Variants of a nanobody against the protein Q9W197

The starting design was a nanobody of 123 residues, modelled with all three of its binding loops, the CDRs, resting on a surface of helices, strands and loops in the target, the protein with UniProt accession Q9W197. Every structure here, and every gain, loss or lack of change, was computed rather than measured.

The target sequence: RLRLQDIPALTQDHCRMRDPAEVERIINEFVIGGPERMQIVSDFDYTITKQRTEDGGAVPSSFGIFNACQSLPENFKAETDKLYHKYRPIEIDPHMPIAEKVQYMIEWWTKSGELTSGFPFDQSEIDQIASKYTHALRDRTHEFFADLQRLGIPTLVFSAGLGNSVVSVLRQANVLHPNVKVVSNFLQFRDGLLDGFQQPMIHTFNKNETVLNETSEYYDLVHTRDHIIVMGDSIGDADMASGVPASSHIMKIGFLFDHVEANMKKYMDTFDIVLVDDQTMDVPRTLLSLIEKQHKLNLE

The starting nanobody: EVQLVESGGGLVQPGGSLRLSCAASGFTFSPYYWIGWVRRAPGKGEELVAYIFPSSGNTWYADSVKGRFTISADISKNTAYLQMNSLRVEDTAVYYCARGSLVHWYSFGFDYWGQGTLVTVSS

Structure prediction before any mutation:
Amino acid sequence: RLRLQDIPALTQDHCRMRDPAEVERIINEFVIGGPERMQIVSDFDYTITKQRTEDGGAVPSSFGIFNACQSLPENFKAETDKLYHKYRPIEIDPHMPIAEKVQYMIEWWTKSGELTSGFPFDQSEIDQIASKYTHALRDRTHEFFADLQRLGIPTLVFSAGLGNSVVSVLRQANVLHPNVKVVSNFLQFRDGLLDGFQQPMIHTFNKNETVLNETSEYYDLVHTRDHIIVMGDSIGDADMASGVPASSHIMKIGFLFDHVEANMKKYMDTFDIVLVDDQTMDVPRTLLSLIEKQHKLNLE
Amino acid sequence: EVQLVESGGGLVQPGGSLRLSCAASGFTFSPYYWIGWVRRAPGKGEELVAYIFPSSGNTWYADSVKGRFTISADISKNTAYLQMNSLRVEDTAVYYCARGSLVHWYSFGFDYWGQGTLVTVSS
């Protein structure tokens, strides 16, 4: 039986926990179950990518990569910025009921789809822009995905961003393996022209099982792999695995970078582990190592 | 509609070479699909041997075949290949070509399989 004090990566000052005993309990459940009961659900933007580069530069979001493409219409960025400034304050409003916010999110995506329609677009330009950011993944991401593939752990990259950019960055960084799925918003094309986004739309308030629960394969996954690591950088990411049985064990890892003091309490209330200004995959990798090695020792 | 047809299997002596082909139809190689080779020896489970993202050329190989096998793709012919060199008796298996999708969330791993081609390595 593992104790947190014997796991150096989890005892560092930047690794915060509201309930260390609960984290310890979950880790030990993961060890008992082993890799064959594990699944990973992770956000992409600022969860697999860094919040900042080592020189302090900005890392673009998956939509930011698309918006940097030069073949877009002259006014495209200005028009998408207008939509952002209109709808982003609604998205983050702490007082508006979620049901009302959902209507505005639908409106936002509908208008974004209209802006992203009716012109030719060279998808290889996304690859050209994305190639500049393959070094902006969290340190040891390559090793993390290699470990997941080796252990046969299904890994869902679940993003409300632009899937074309997500796939491009991950593919060029050579981290994609057959155990990985990307669920996100993808560009739609009709007769060689952009035609908005493929449906259904993924936004902050439906980034959960309501998007995922349409096939028997999802149902089989959530019932056979009931030990889950969830990784995110925002409060909304904590619910990405809400479709699993109540008996499941879920470890929620939150990456906190901006406005740390102001956000600490809310992150601590939401995530089991909060990693402050951590630009690595070291904590998730430590968990995988413990699950593999200690499970194997227990069977001997 | 989606079909994968393997060819190029046969009998070969240890140390020999063989090239497998996988002709795809019903879809085109895009950034969202990968093509893999999976083998099944008699009485054994499936082993993922290699895969490629044809659109980018990114590849992966199992440790058991690294340095001996090479996967490639020809987008214009919609065909993937597995060049097998320095073959050993333990490489004897039925080799299946398979397609995976990064974006079709309805299954993990492979969603379409070929019928297989037999490779026998013996003296």

Residues are numbered sequentially along each chain, without an antibody numbering scheme. In CDR1, Y32 hydrogen-bonded to target N164 and lay against target V167 and F186. CDR2 covered the target around R171, L176, H177 and P178. CDR3 made backbone hydrogen bonds to target P178, K181 and V182, and set its F108 against a patch that included target P154 and L221. Each variant was built on the best design so far, called the parent, and compared with it.

1. The first variant carried Y106K in CDR3, where the tyrosine had rested against target T215. Predicted binding was greatly improved, and this variant became the parent. The lysine only grazed target E217 and L221, while binder W60 gained a contact with target H177 and binder W105 with target L221. A positive charge may have suited the neighbourhood of the acidic E217, or removing the ring may have let the loop settle differently.

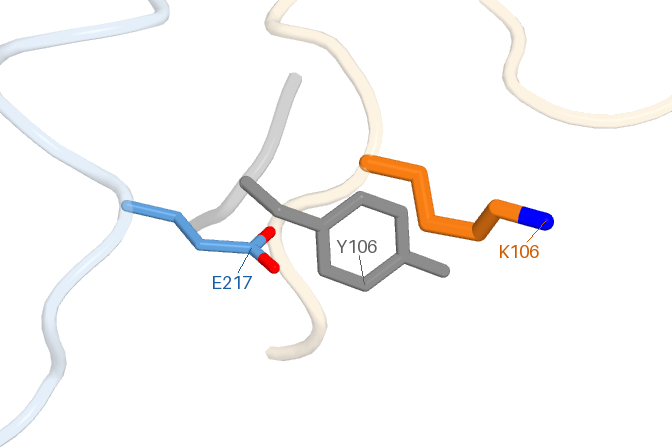
Y106K near target E217, with the old binder laid onto the new pose, the old side chain in gray, the new one in orange and the target in blue. Throughout, dashed lines are the polar contacts of just the one model drawn; the text counts only contacts that most of the models share.

2. Next came L102W, also in CDR3. The leucine had touched target V167 and L176, and its backbone had hydrogen-bonded to that of target V182. The mutation was predicted to weaken binding severely, and the parent was kept. The variant could not be placed reliably on the target, so its contacts were unknown. A plausible reading was that tryptophan was too bulky for a spot where the two backbones came so close.

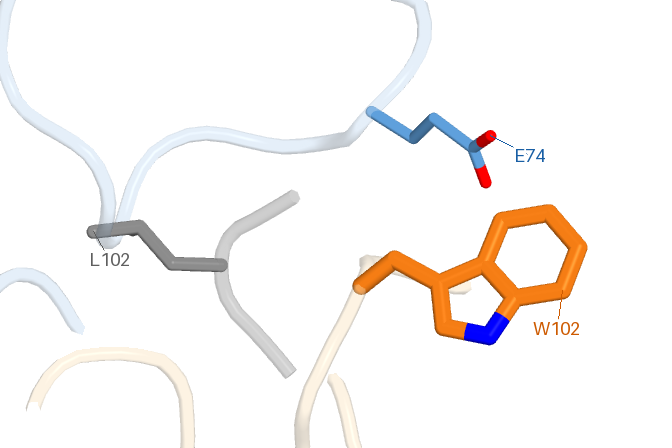
L102W, with the old binder laid onto the new pose and target E74 drawn.

3. In CDR1, W34Q replaced a tryptophan that lay against target H177 and P178. This variant was far superior by the score and became the parent. The glutamine kept the contact with P178 and added a hydrogen bond to the backbone of target L176. Elsewhere, binder N58 moved its hydrogen bond from the backbone of target R171 to the side chain, and binder W105 left target V183. The slimmer amide probably suited this target loop because it could pair with an exposed backbone group.

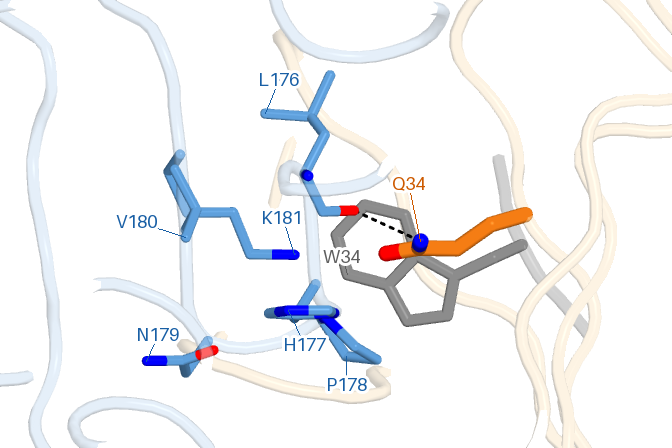
W34Q beside the target stretch from L176 to K181.

4. F108Q changed the CDR3 phenylalanine that sat among target P154, T155, K181, Y218, L221 and V222. Predicted binding was reduced, and the mutation was dropped. Of those partners the glutamine retained only P154, and binder G109 lost its backbone hydrogen bond with target P178. Small packing gains at binder W105 and K106 apparently did not compensate in this variant.

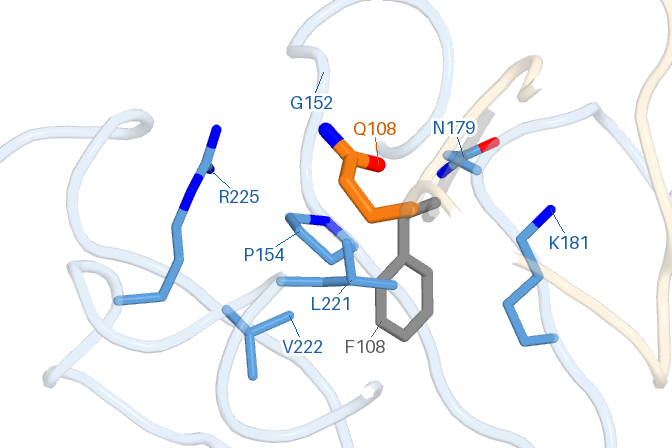
F108Q among target residues including P154, K181, L221 and V222.

5. K106L put a leucine in place of the binder lysine, which in this parent only brushed target L221. The result was inferior by the score, so the lysine stayed. The leucine settled against target T215 and E217, and neighbouring W105 shifted from target L221 to V183, L212 and T215. Binder L102 and F108 lost contact with target V167 and Y218, respectively. Both leucine and tyrosine had engaged T215, suggesting that a greasier residue here drew the loop into a less favorable arrangement.

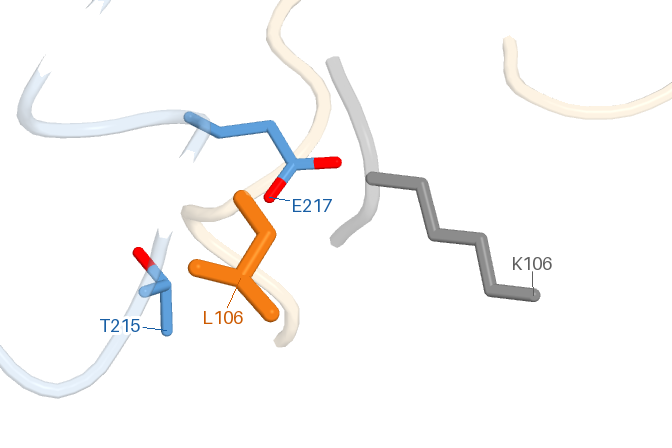
K106L with target T215 and E217.

6. With F108N, an asparagine replaced the ring that spanned the target patch from P154 and T155 across to Y218, L221 and V222. Predicted binding was essentially unchanged, and the parent was retained. The asparagine touched target P154 and hydrogen-bonded to the backbone of target G152. Binder W105 gained target L156 and V183, while binder Y32 and G109 lost their hydrogen bonds to target N164 and P178. The bond to G152, which glutamine had not made, may have helped offset the lost packing.

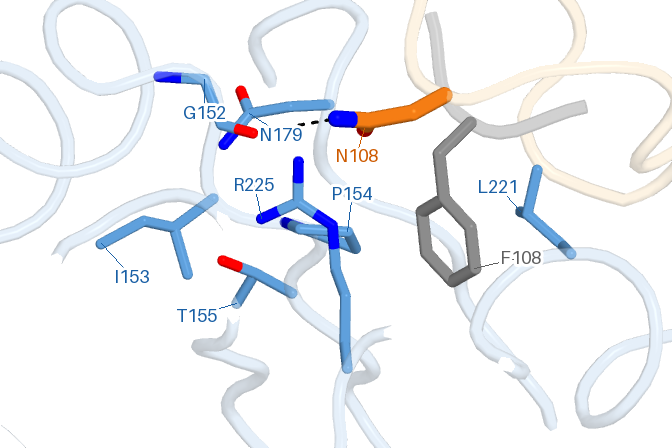
F108N with nearby target residues including G152, P154 and T155.

7. F108W tried a larger ring at the same position, where the phenylalanine met the largely nonpolar surface around target P154, Y218, L221 and V222. It was predicted to strengthen binding slightly and was carried forward. The tryptophan kept all of the phenylalanine's partners and also reached target L156 and N179. Fuller coverage of the patch was the likely reason for the modest gain.

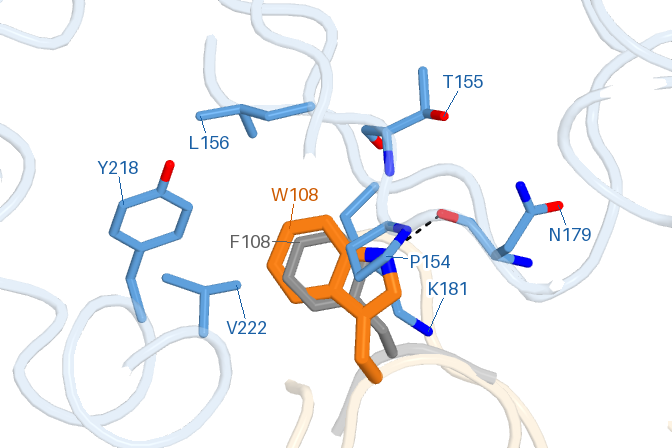
F108W among target P154, T155, L156, N179, K181, Y218 and V222.

8. One position earlier in CDR3, S107F replaced a serine that made only glancing contact with target K181 and L221. The variant was level with the parent by the score and was not adopted. The phenylalanine skimmed the same residues just as lightly. This position seemed to offer a ring little surface to bury itself against.

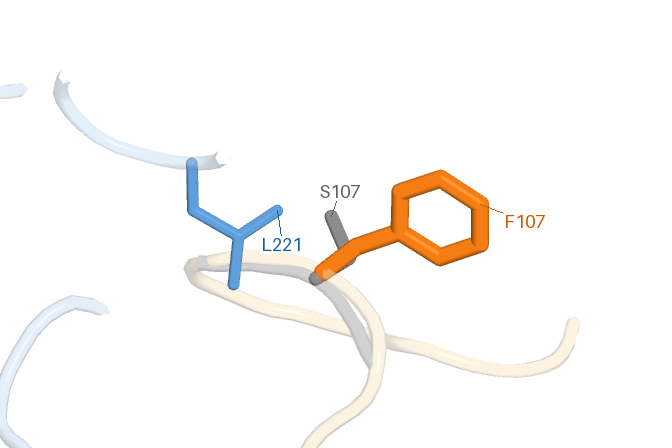
S107F beside target L221.

9. G109Y added a side chain to a CDR3 glycine whose backbone had hydrogen-bonded to target K181 and to the backbone of target P178. Predicted binding stayed about the same, and the glycine was kept. The tyrosine hydrogen-bonded to target Q149, lay against target P178 and N179 and preserved the bond to K181, but the backbone pairing with P178 disappeared. The gains and the loss may have roughly cancelled.

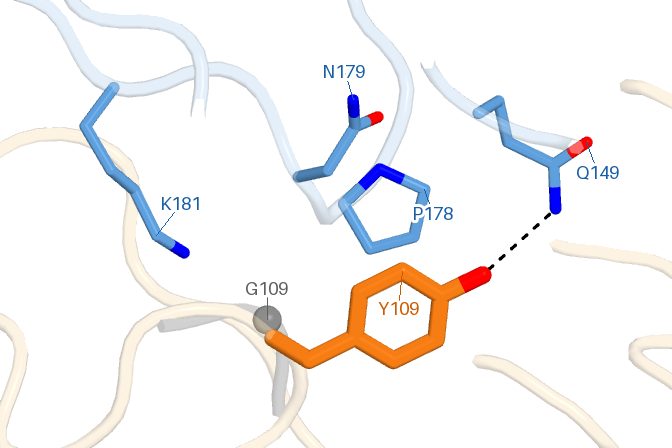
G109Y with target Q149, P178, N179 and K181.

10. This variant combined F53Y in CDR2 with S101Y in CDR3. The phenylalanine had leaned on target R171 and L176, and the serine's backbone had hydrogen-bonded to target K181. Together they were predicted to diminish binding slightly, and the parent stood. Binder Y53 kept its packing and added a hydrogen bond to the backbone of L176, as binder Y51 lost its own. Binder Y101 simply preserved the bond to K181. Binder N58 also lost its bond to R171, and some packing shifted elsewhere. Hydrogen bonds seemed to have been traded, and neither mutation could be blamed alone.

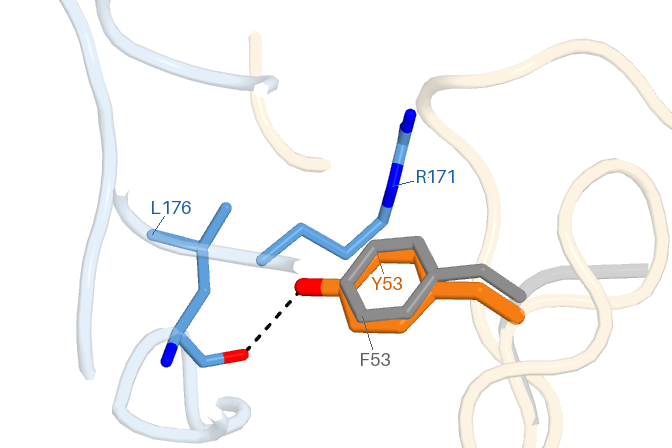
F53Y with target R171 and L176.

11. F53Y was then paired with L102P. In the parent, F53 touched target R171 and L176, while L102 touched target V167 and L176 and paired its backbone with target V182. This variant was slightly superior by the score, and both mutations were carried forward. Binder Y53 again took over from Y51 in bonding to the L176 backbone, and binder N58 switched its hydrogen bond from target R171 to N174. The proline gave up V167 but held L176 and the bond to V182. Its rigid ring may have steadied CDR3, although L102P was never tested alone.

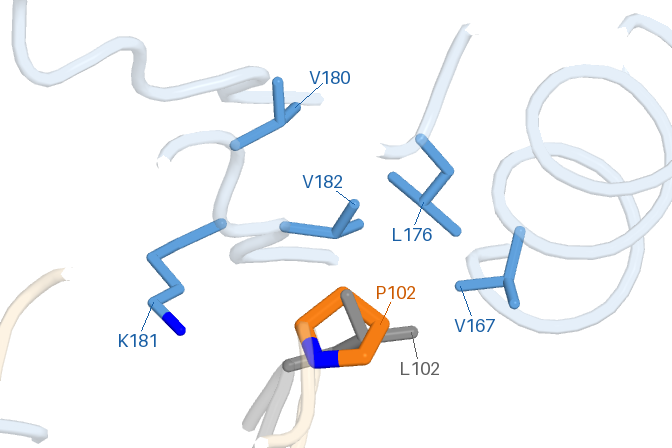
L102P with target V167, L176, V180, K181 and V182.

12. T59S removed a methyl group from a CDR2 threonine that scarcely reached target N174. Predicted binding was about unchanged, and the threonine remained. The serine was equally peripheral. Binder W108 gained a hydrogen bond to the backbone of target N179, and binder Y32 lost contact with target F186. So far out at the rim, the methyl group probably mattered little.

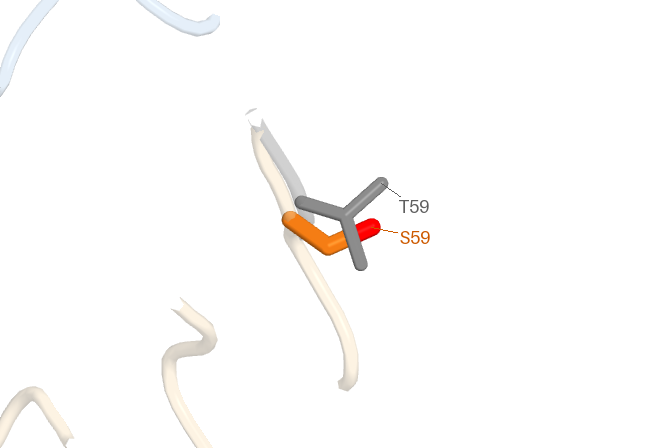
T59S, with no target residue close enough to be drawn.

13. P102M replaced the CDR3 proline that sat against target L176 and shared a backbone hydrogen bond with target V182. The mutation was predicted to weaken binding and was set aside. The methionine kept both interactions, so its own contacts did not explain the result. Elsewhere, binder Q34 and N58 lost their hydrogen bonds to target L176 and N174, binder W105 moved from target L221 to V183, and binder W108 gained a bond to target N179. A longer, more flexible side chain may have unsettled the surrounding interface.

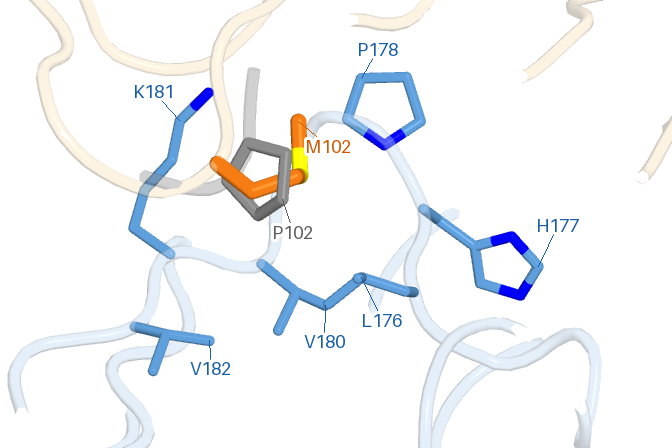
P102M among target residues including L176, P178 and V182.

14. P102V offered a short, branched side chain in place of the same proline, with its contacts to target L176 and V182. By the score it was on a par with the parent, and the proline was kept. The valine preserved both interactions and also nestled against V182. Binder W60 gained a hydrogen bond to target Q149, while binder Q34 lost its bond to L176. Alongside the methionine and tryptophan results, this suggested that compactness mattered more here than the proline ring itself.

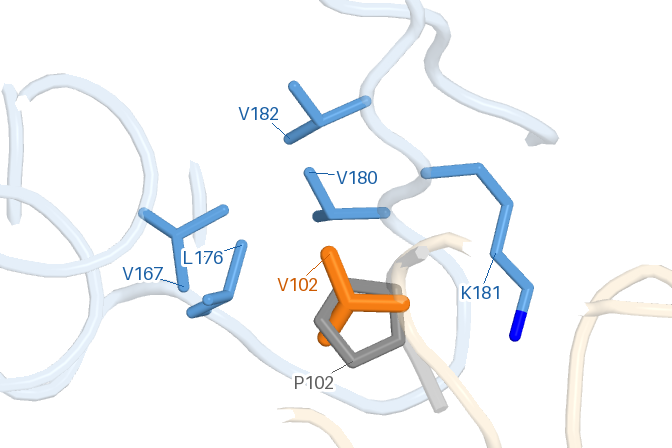
P102V with target V167, L176, V180, K181 and V182.

The best design overall was variant 11, carrying W34Q, F53Y, L102P, Y106K and F108W. It was far superior to the start by the score, and its interface was predicted with confidence.

Its sequence: EVQLVESGGGLVQPGGSLRLSCAASGFTFSPYYQIGWVRRAPGKGEELVAYIYPSSGNTWYADSVKGRFTISADISKNTAYLQMNSLRVEDTAVYYCARGSPVHWKSWGFDYWGQGTLVTVSS

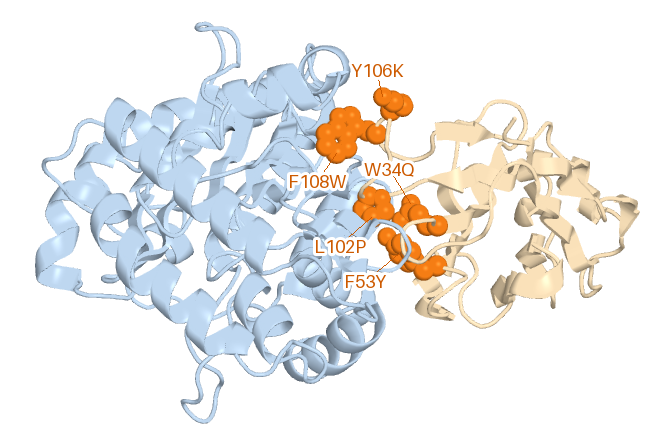
The whole final complex, with the target in pale blue, the binder in pale orange and the side chains that differ from the start as orange spheres.

What, then, did this target want from a binder? The predictions favored hydrogen bonds along the target stretch from L176 to V182, made by binder Q34, Y51 and Y53 and by the CDR3 backbone at 101, 102 and 109. Aromatic residues flanked that core, with binder Y32 on target V167 and F186, and binder W105 and W108 around target K181 and L221. The largest predicted gains came from glutamine in place of tryptophan at binder position 34 and from lysine at 106. Position 102 did best with a compact proline or valine, and 108 with tryptophan, although asparagine matched phenylalanine there. Adding rings at 107 or 109 brought no benefit. The predictions argued against tryptophan or methionine at 102, tyrosine or leucine at 106, and glutamine at 108.